The target is a VRR-NUC domain-containing protein from Aegicerativicinus sediminis, and the sequence used here may be just one of its domains. The binding site spans strands, helices and loops, with hydrophobic side chains in the middle and charged ones around the edges.

Target sequence: MTEAQYQKKLIDRHEKEGWTVIKLIMCNKAGLPDLICMKPDEVKFIEVKGPKGRLSEVQKYRIEELKEAGFDVEVMRPC

The starting design is a 66-residue minibinder: DEKGVAEEFVREFLAAAARFAQSGEISKERFRSLISKALKFLSNMGIPVPEEIQDEIAEAIARIDS

The two are predicted to dock like this:
Amino acid sequence: MTEAQYQKKLIDRHEKEGWTVIKLIMCNKAGLPDLICMKPDEVKFIEVKGPKGRLSEVQKYRIEELKEAGFDVEVMRPC
Amino acid sequence: DEKGVAEEFVREFLAAAARFAQSGEISKERFRSLISKALKFLSNMGIPVPEEIQDEIAEAIARIDS
Repeated sequence: MTEAQYQKKLIDRHEKEGWTVIKLIMCNKAGLPDLICMKPDEVKFIEVKGPKGRLSEVQKYRIEELKEAGFDVEVMRPC
Repeated sequence: DEKGVAEEFVREFLAAAARFAQSGEISKERFRSLISKALKFLSNMGIPVPEEIQDEIAEAIARIDS
């Protein structure tokens, strides 16, 4: 399963669970997360990785900055 | 550059959040909380809030309050 295939499955699953899902298209160069998921009472970011994907140092730093600002951030992979 | 990308991210995020607040998908209180977090993200990076982003926030708040 490619990263793109996994991302689509995650979007579909979250939408079935009641989330509104937004793809961040222009921000991927800076290590920012791929997805924003929104419910009335909850917002989270998801960084999507393929089975062998690893976080770059820039991605790790950006995730920590988002968490320090008060956002929930998850890193998700199929395995 | 990193500062420019971070500013564009915040603009894109707030525009999406405002749209969802206007449609009722997130509450007005939740929208205001998200604004605060996005501004804190810029502050943590040492980035002053651009006047353009301040203007966009004011417009979005005015729309959801009317």

Its first helix lays F9, F13 and F20 across the target's strands and nearby residues, while its second brings K37, F41 and M45 against the region from target R62 to F71. All structures and outcomes here are computed predictions, not laboratory measurements.

Each round mutates the parent sequence, meaning the best design so far. Mutations are always in the binder, and target residues are marked as such.

Q: How should E2Y+F13M rank against the parent sequence?

A: About level in predicted binding, so neither mutation is kept. Both lie in the first helix. Y2 trades a salt bridge with target R62 for hydrogen bonds to target R62 and E65, and packs against target A30 and R62. M13 touches the same target residues as F13: I36, F45 and F71. Flexible methionine may be a passable substitute for the ring, though this pair cannot separate the two effects.

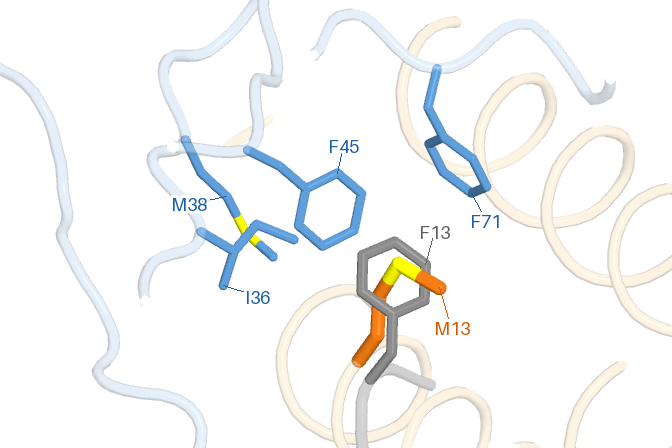
F13M beside target I36, M38, F45 and F71, with the old side chain in gray, the new one in orange and target residues in blue. Throughout, dashed lines are the polar contacts of just the one model drawn; a bond that most other predictions lack is treated as absent in the text.

Q: Where does R30Q stand relative to the parent sequence?

A: Level with it in the prediction, and it is not kept. In the second helix, both arginine and glutamine only graze target P40 through V43, so there seems to be little to lose in this pose.

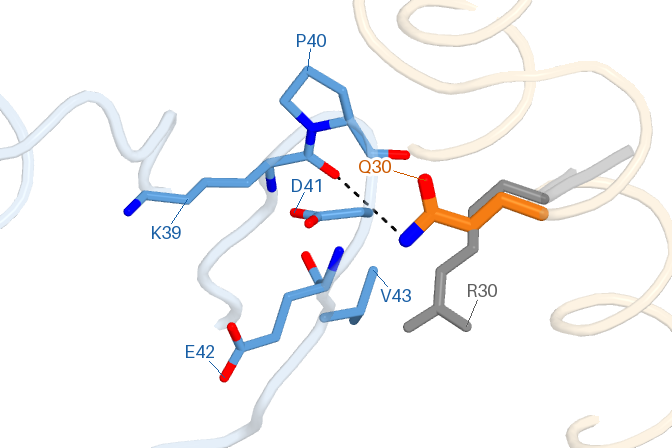
R30Q next to the target stretch from K39 to V43.

Q: What is the impact of M45Y on binding?

A: Strongly negative, the model predicts. M45, in the second helix, rests against target R62, whereas the tyrosine variant cannot be placed with confidence. A bulky, rigid ring may not fit where a flexible chain does.

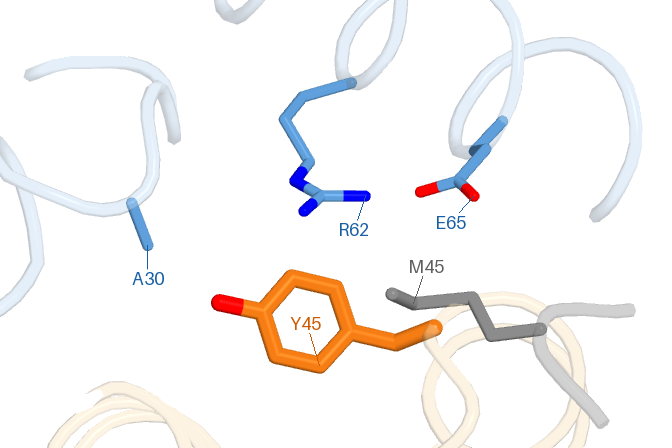
M45Y with target A30, R62 and E65.

Q: Does F41H weaken the interaction?

A: Yes, it is predicted to. F41 sits against target L32, E65 and L66, and histidine leaves no reliable bound structure. A polar ring is probably a poor partner for the two leucines.

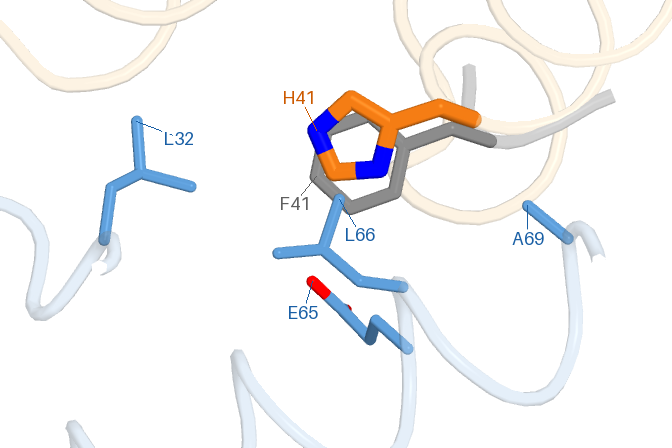
F41H among target L32, E65, L66 and A69.

Q: Does A17F damage binding?

A: No, computed binding holds steady, and the parent sequence stays. A17, in the first helix, hardly reaches target M38, while phenylalanine packs against target M38 and V43. E8 also gains contact with target L24 and I25. However, E2 loses its salt bridge and F9 leaves target L24 and L32, so gains and losses may cancel.

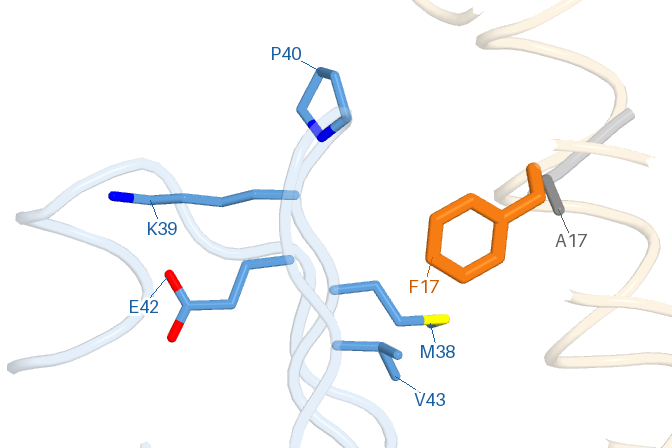
A17F near target M38, P40 and V43, with the old binder laid onto the new pose.

Q: How should A17I rank against the parent sequence?

A: Above it in predicted binding, and it becomes the new parent sequence. Like alanine, isoleucine just brushes target M38. Elsewhere, E8 gains packing against target L24 and I25 and a hydrogen bond to the latter's backbone, while E2, V5 and F9 lose contacts. Isoleucine may subtly reseat the helix, but A17F brings the same E8 gains without improving, so the contacts do not fully explain this.

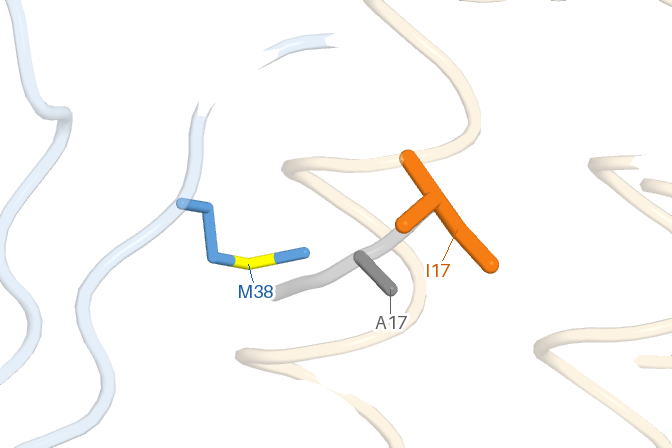
A17I beside target M38.

Q: Where does A16Q+F41M stand relative to the parent sequence?

A: Ahead, according to the model, and both mutations carry forward. In the first helix, the longer Q16 keeps alanine's contact with target M38 and adds target T20. M41 holds on to target L66 but exchanges target L32 and E65 for F71, a plausible partner for a pliable hydrophobic chain. K37 also gains a hydrogen bond to the backbone of target G70. The credit belongs to the pair.

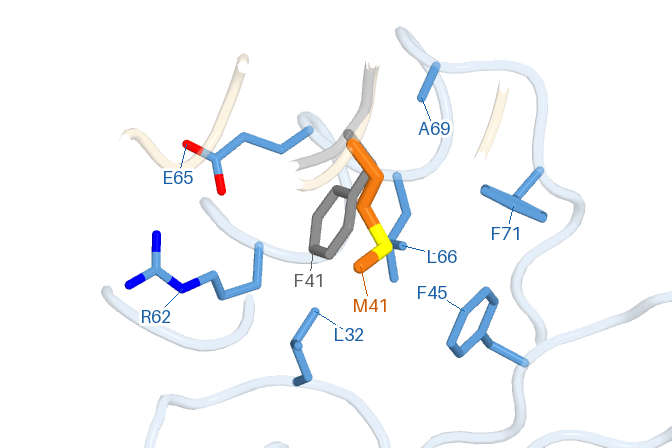
F41M surrounded by target L32, E65, L66 and F71.

Q: What is the impact of F20M on binding?

A: Sharply negative in the prediction. F20 covers target M38, K39 and P40, while methionine reaches only the first of these. The broad face of the ring appears to matter for covering this turn of the target.

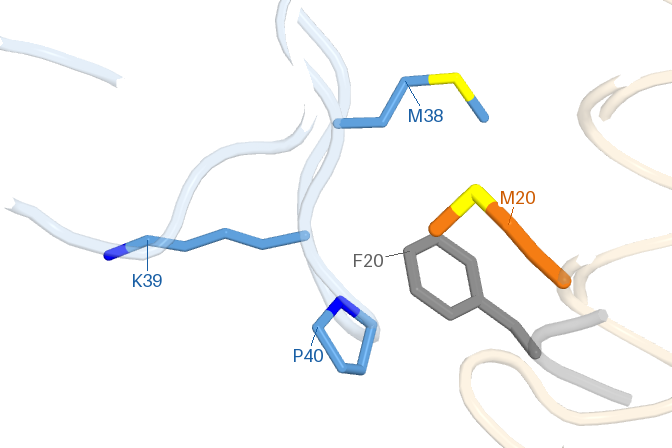
F20M against target M38, K39 and P40.

Q: Does E12K weaken the interaction?

A: No, the modelled interaction tightens, and K12 joins the parent sequence. This first-helix position packs against target I22 either way, but lysine adds a hydrogen bond to the backbone of target K23. That bond could help, as could removing a negative charge.

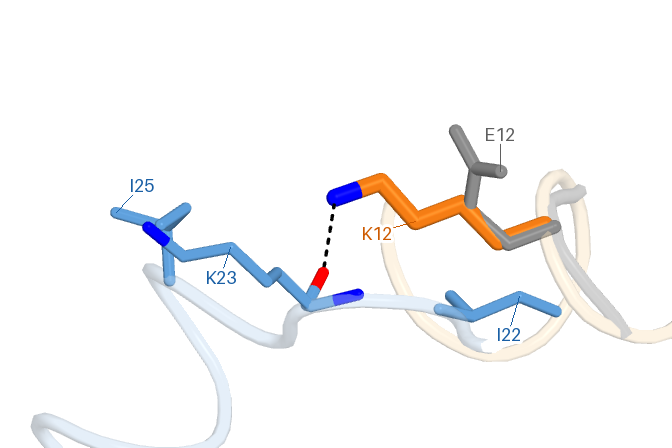
E12K alongside target I22, K23 and I25.

Q: Does V5A damage binding?

A: It does; predicted binding suffers. Near the start of the first helix, V5 packs against target C27, while the smaller alanine touches target M26 instead. E8 also loses its packing and backbone hydrogen bond with target C27. Valine's bulk may help hold this end of the helix in place.

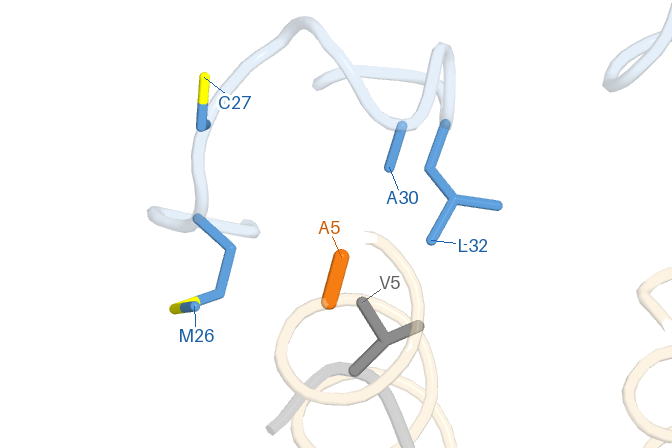
V5A near target M26, C27, A30 and L32.

Q: How should R30S+M41F rank against the parent sequence?

A: Far below it in predicted binding. By now R30 hydrogen-bonds to the backbone of target P40 and packs against target D41, whereas the short serine only bonds to target D41. F41 returns to target L32, E65 and L66, giving up methionine's contact with target F71. Either mutation, or both, could be responsible.

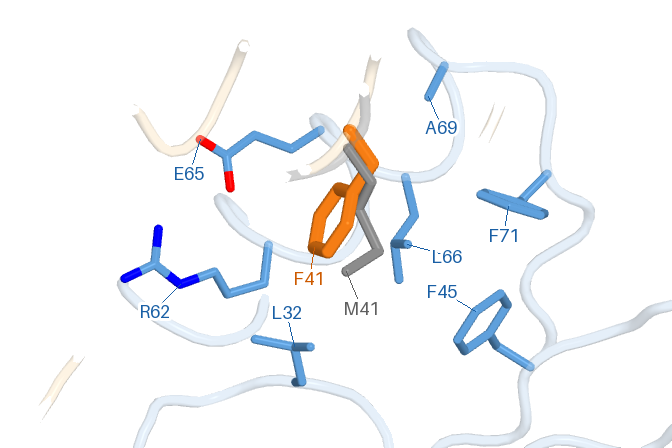
M41F among target L32, E65, L66 and F71.

Q: Where does D1M+E8K stand relative to the parent sequence?

A: Far behind, the model says. At the binder's tip, M1 packs against target M26 and L32, where aspartate made scant contact. E8 lies along target L24 to C27 and hydrogen-bonds to the backbone of target I25, M26 and C27, but K8 holds no stable contact. A carboxylate can accept bonds from backbone NH groups and lysine's amine cannot, which makes E8K the likelier cause, although it is not tested alone.

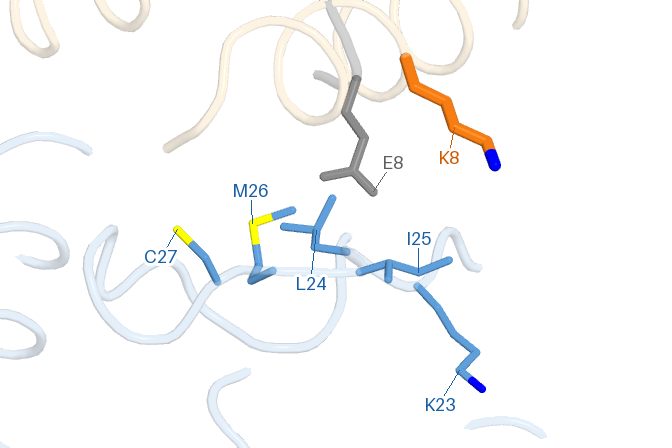
E8K beside the target segment from K23 to C27.

Q: What is the impact of K12L on binding?

A: Negligible in the prediction, so K12 stays. Leucine keeps the packing against target I22 and loses the bond to target K23. That bond therefore looks dispensable, and the earlier gain may owe more to removing glutamate.

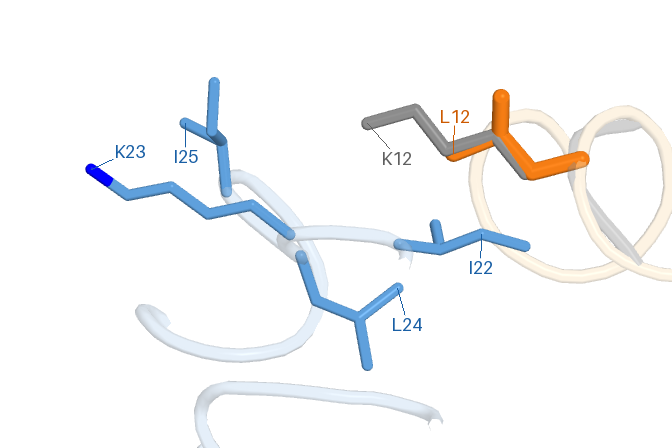
K12L with target I22 through I25.

Q: Does E8F+M45Y weaken the interaction?

A: Yes, severely, by the model's estimate. No dependable pose emerges. Phenylalanine cannot make E8's backbone hydrogen bonds, and tyrosine replaces a methionine that now touches target L32, R62 and E65. M45Y already fares very poorly alone, so the share due to E8F is unknown.

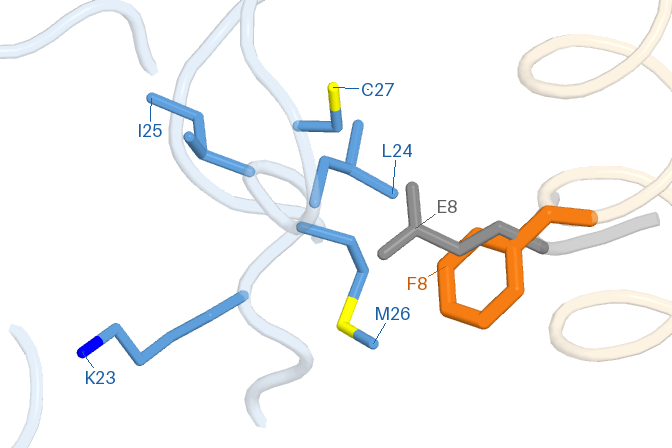
E8F next to target K23 through C27.

Q: Does M45L damage binding?

A: It does; computed binding drops. Leucine touches the same target L32, R62 and E65, and the only loss is E8's distant packing against target C27. The contacts explain little, but together with the tyrosine result this suggests a preference for a slender, unbranched chain.

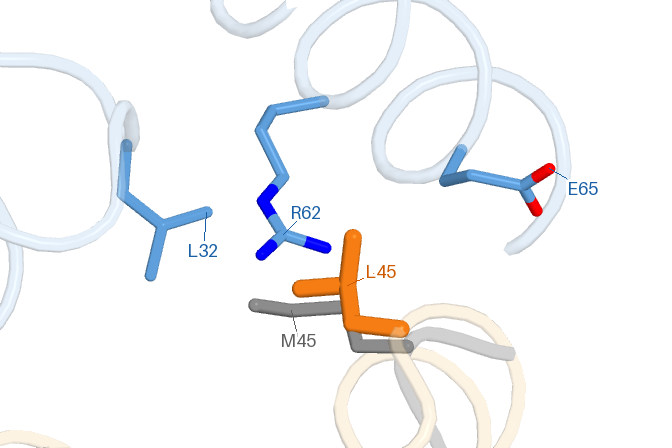
M45L against target L32, R62 and E65.

Q: How should D1L+F9S rank against the parent sequence?

A: Far below it in the prediction. L1 finds no lasting contact, where D1 had hardly any. F9 packs against target I36 and F45, while serine instead touches target L24 and bonds to the backbone of target K23. The pose shifts, and E8 loses its bond to target I25. Losing a large hydrophobic anchor is the probable cause, though the mutations come together.

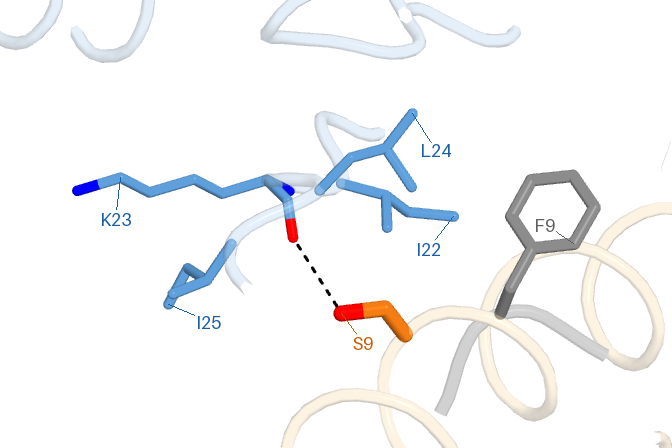
F9S near target I22 through I25, with the old binder laid onto the new pose.

Q: Where does F13L stand relative to the parent sequence?

A: Far behind in predicted binding. F13 now bridges target M38 and F71, but leucine reaches only target M38. M41 also loses target F71, and I26 and R30 lose contacts with target P40. Reach may be what counts, since the longer methionine kept target F71 in the first round, albeit with a second mutation and a different parent sequence.

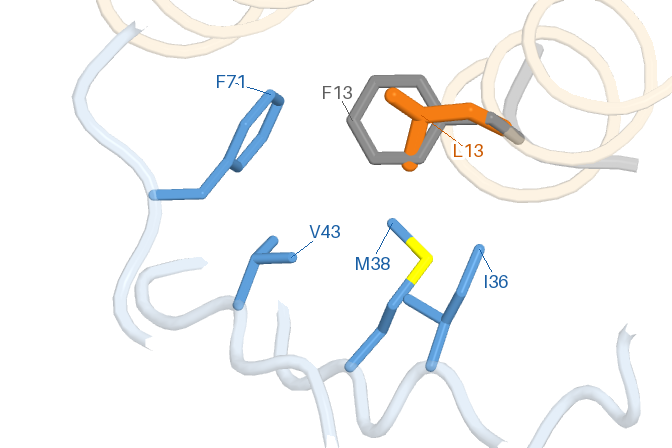
F13L among target I36, M38, V43 and F71.

Q: What is the impact of R30M on binding?

A: Strongly negative, the model predicts. Methionine packs against target D41, E42 and V43 but cannot make arginine's hydrogen bond to the backbone of target P40. The pose moves, and V5 and E8 lose contacts far away. Glutamine was tolerated in the starting design, so this position may need polarity, or may matter more in the present pose.

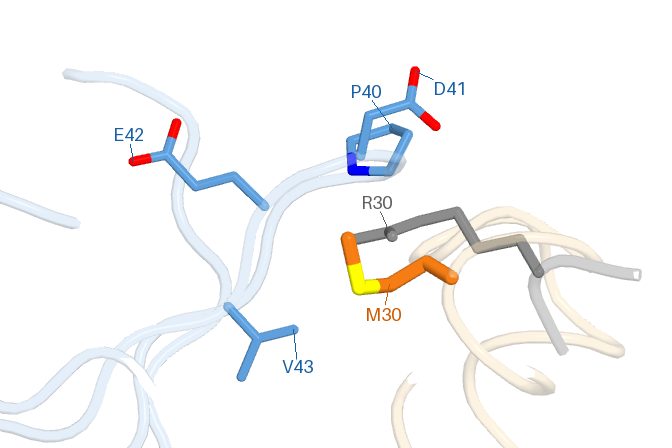
R30M beside target P40 through V43.

The best design overall carries E12K+A16Q+A17I+F41M. It is predicted to bind far better than the start, with a confidently modelled interface.

Final sequence: DEKGVAEEFVRKFLAQIARFAQSGEISKERFRSLISKALKMLSNMGIPVPEEIQDEIAEAIARIDS

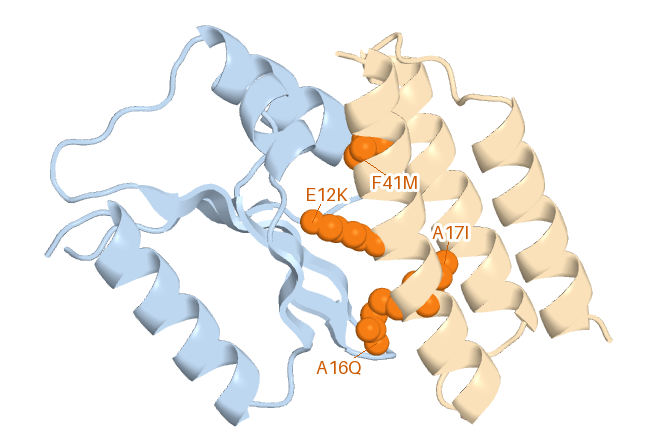
The final complex, with the target in pale blue, the binder in pale orange and the side chains that differ from the start as orange spheres.

So what does this target want? The predictions favor a first helix with large hydrophobic anchors: F9 on target I36 and F45, F13 across target M38 and F71, and F20 over target M38 to P40. They also favor valine at 5 and, on evidence from paired mutations, glutamate at 8 to bond with the backbone of target I25 to C27. Lysine or leucine at 12 suits target I22, and isoleucine does best of those tried at 17.

On the second helix, they favor arginine at 30 to reach the backbone of target P40, methionine at 45, and methionine at 41 in combination with Q16. K37 and K40 meet the region from target A69 to F71 but remain untested. The changes they disfavor are shrinking the anchors or V5, replacing E8, and putting methionine at 30, histidine at 41, or tyrosine or leucine at 45.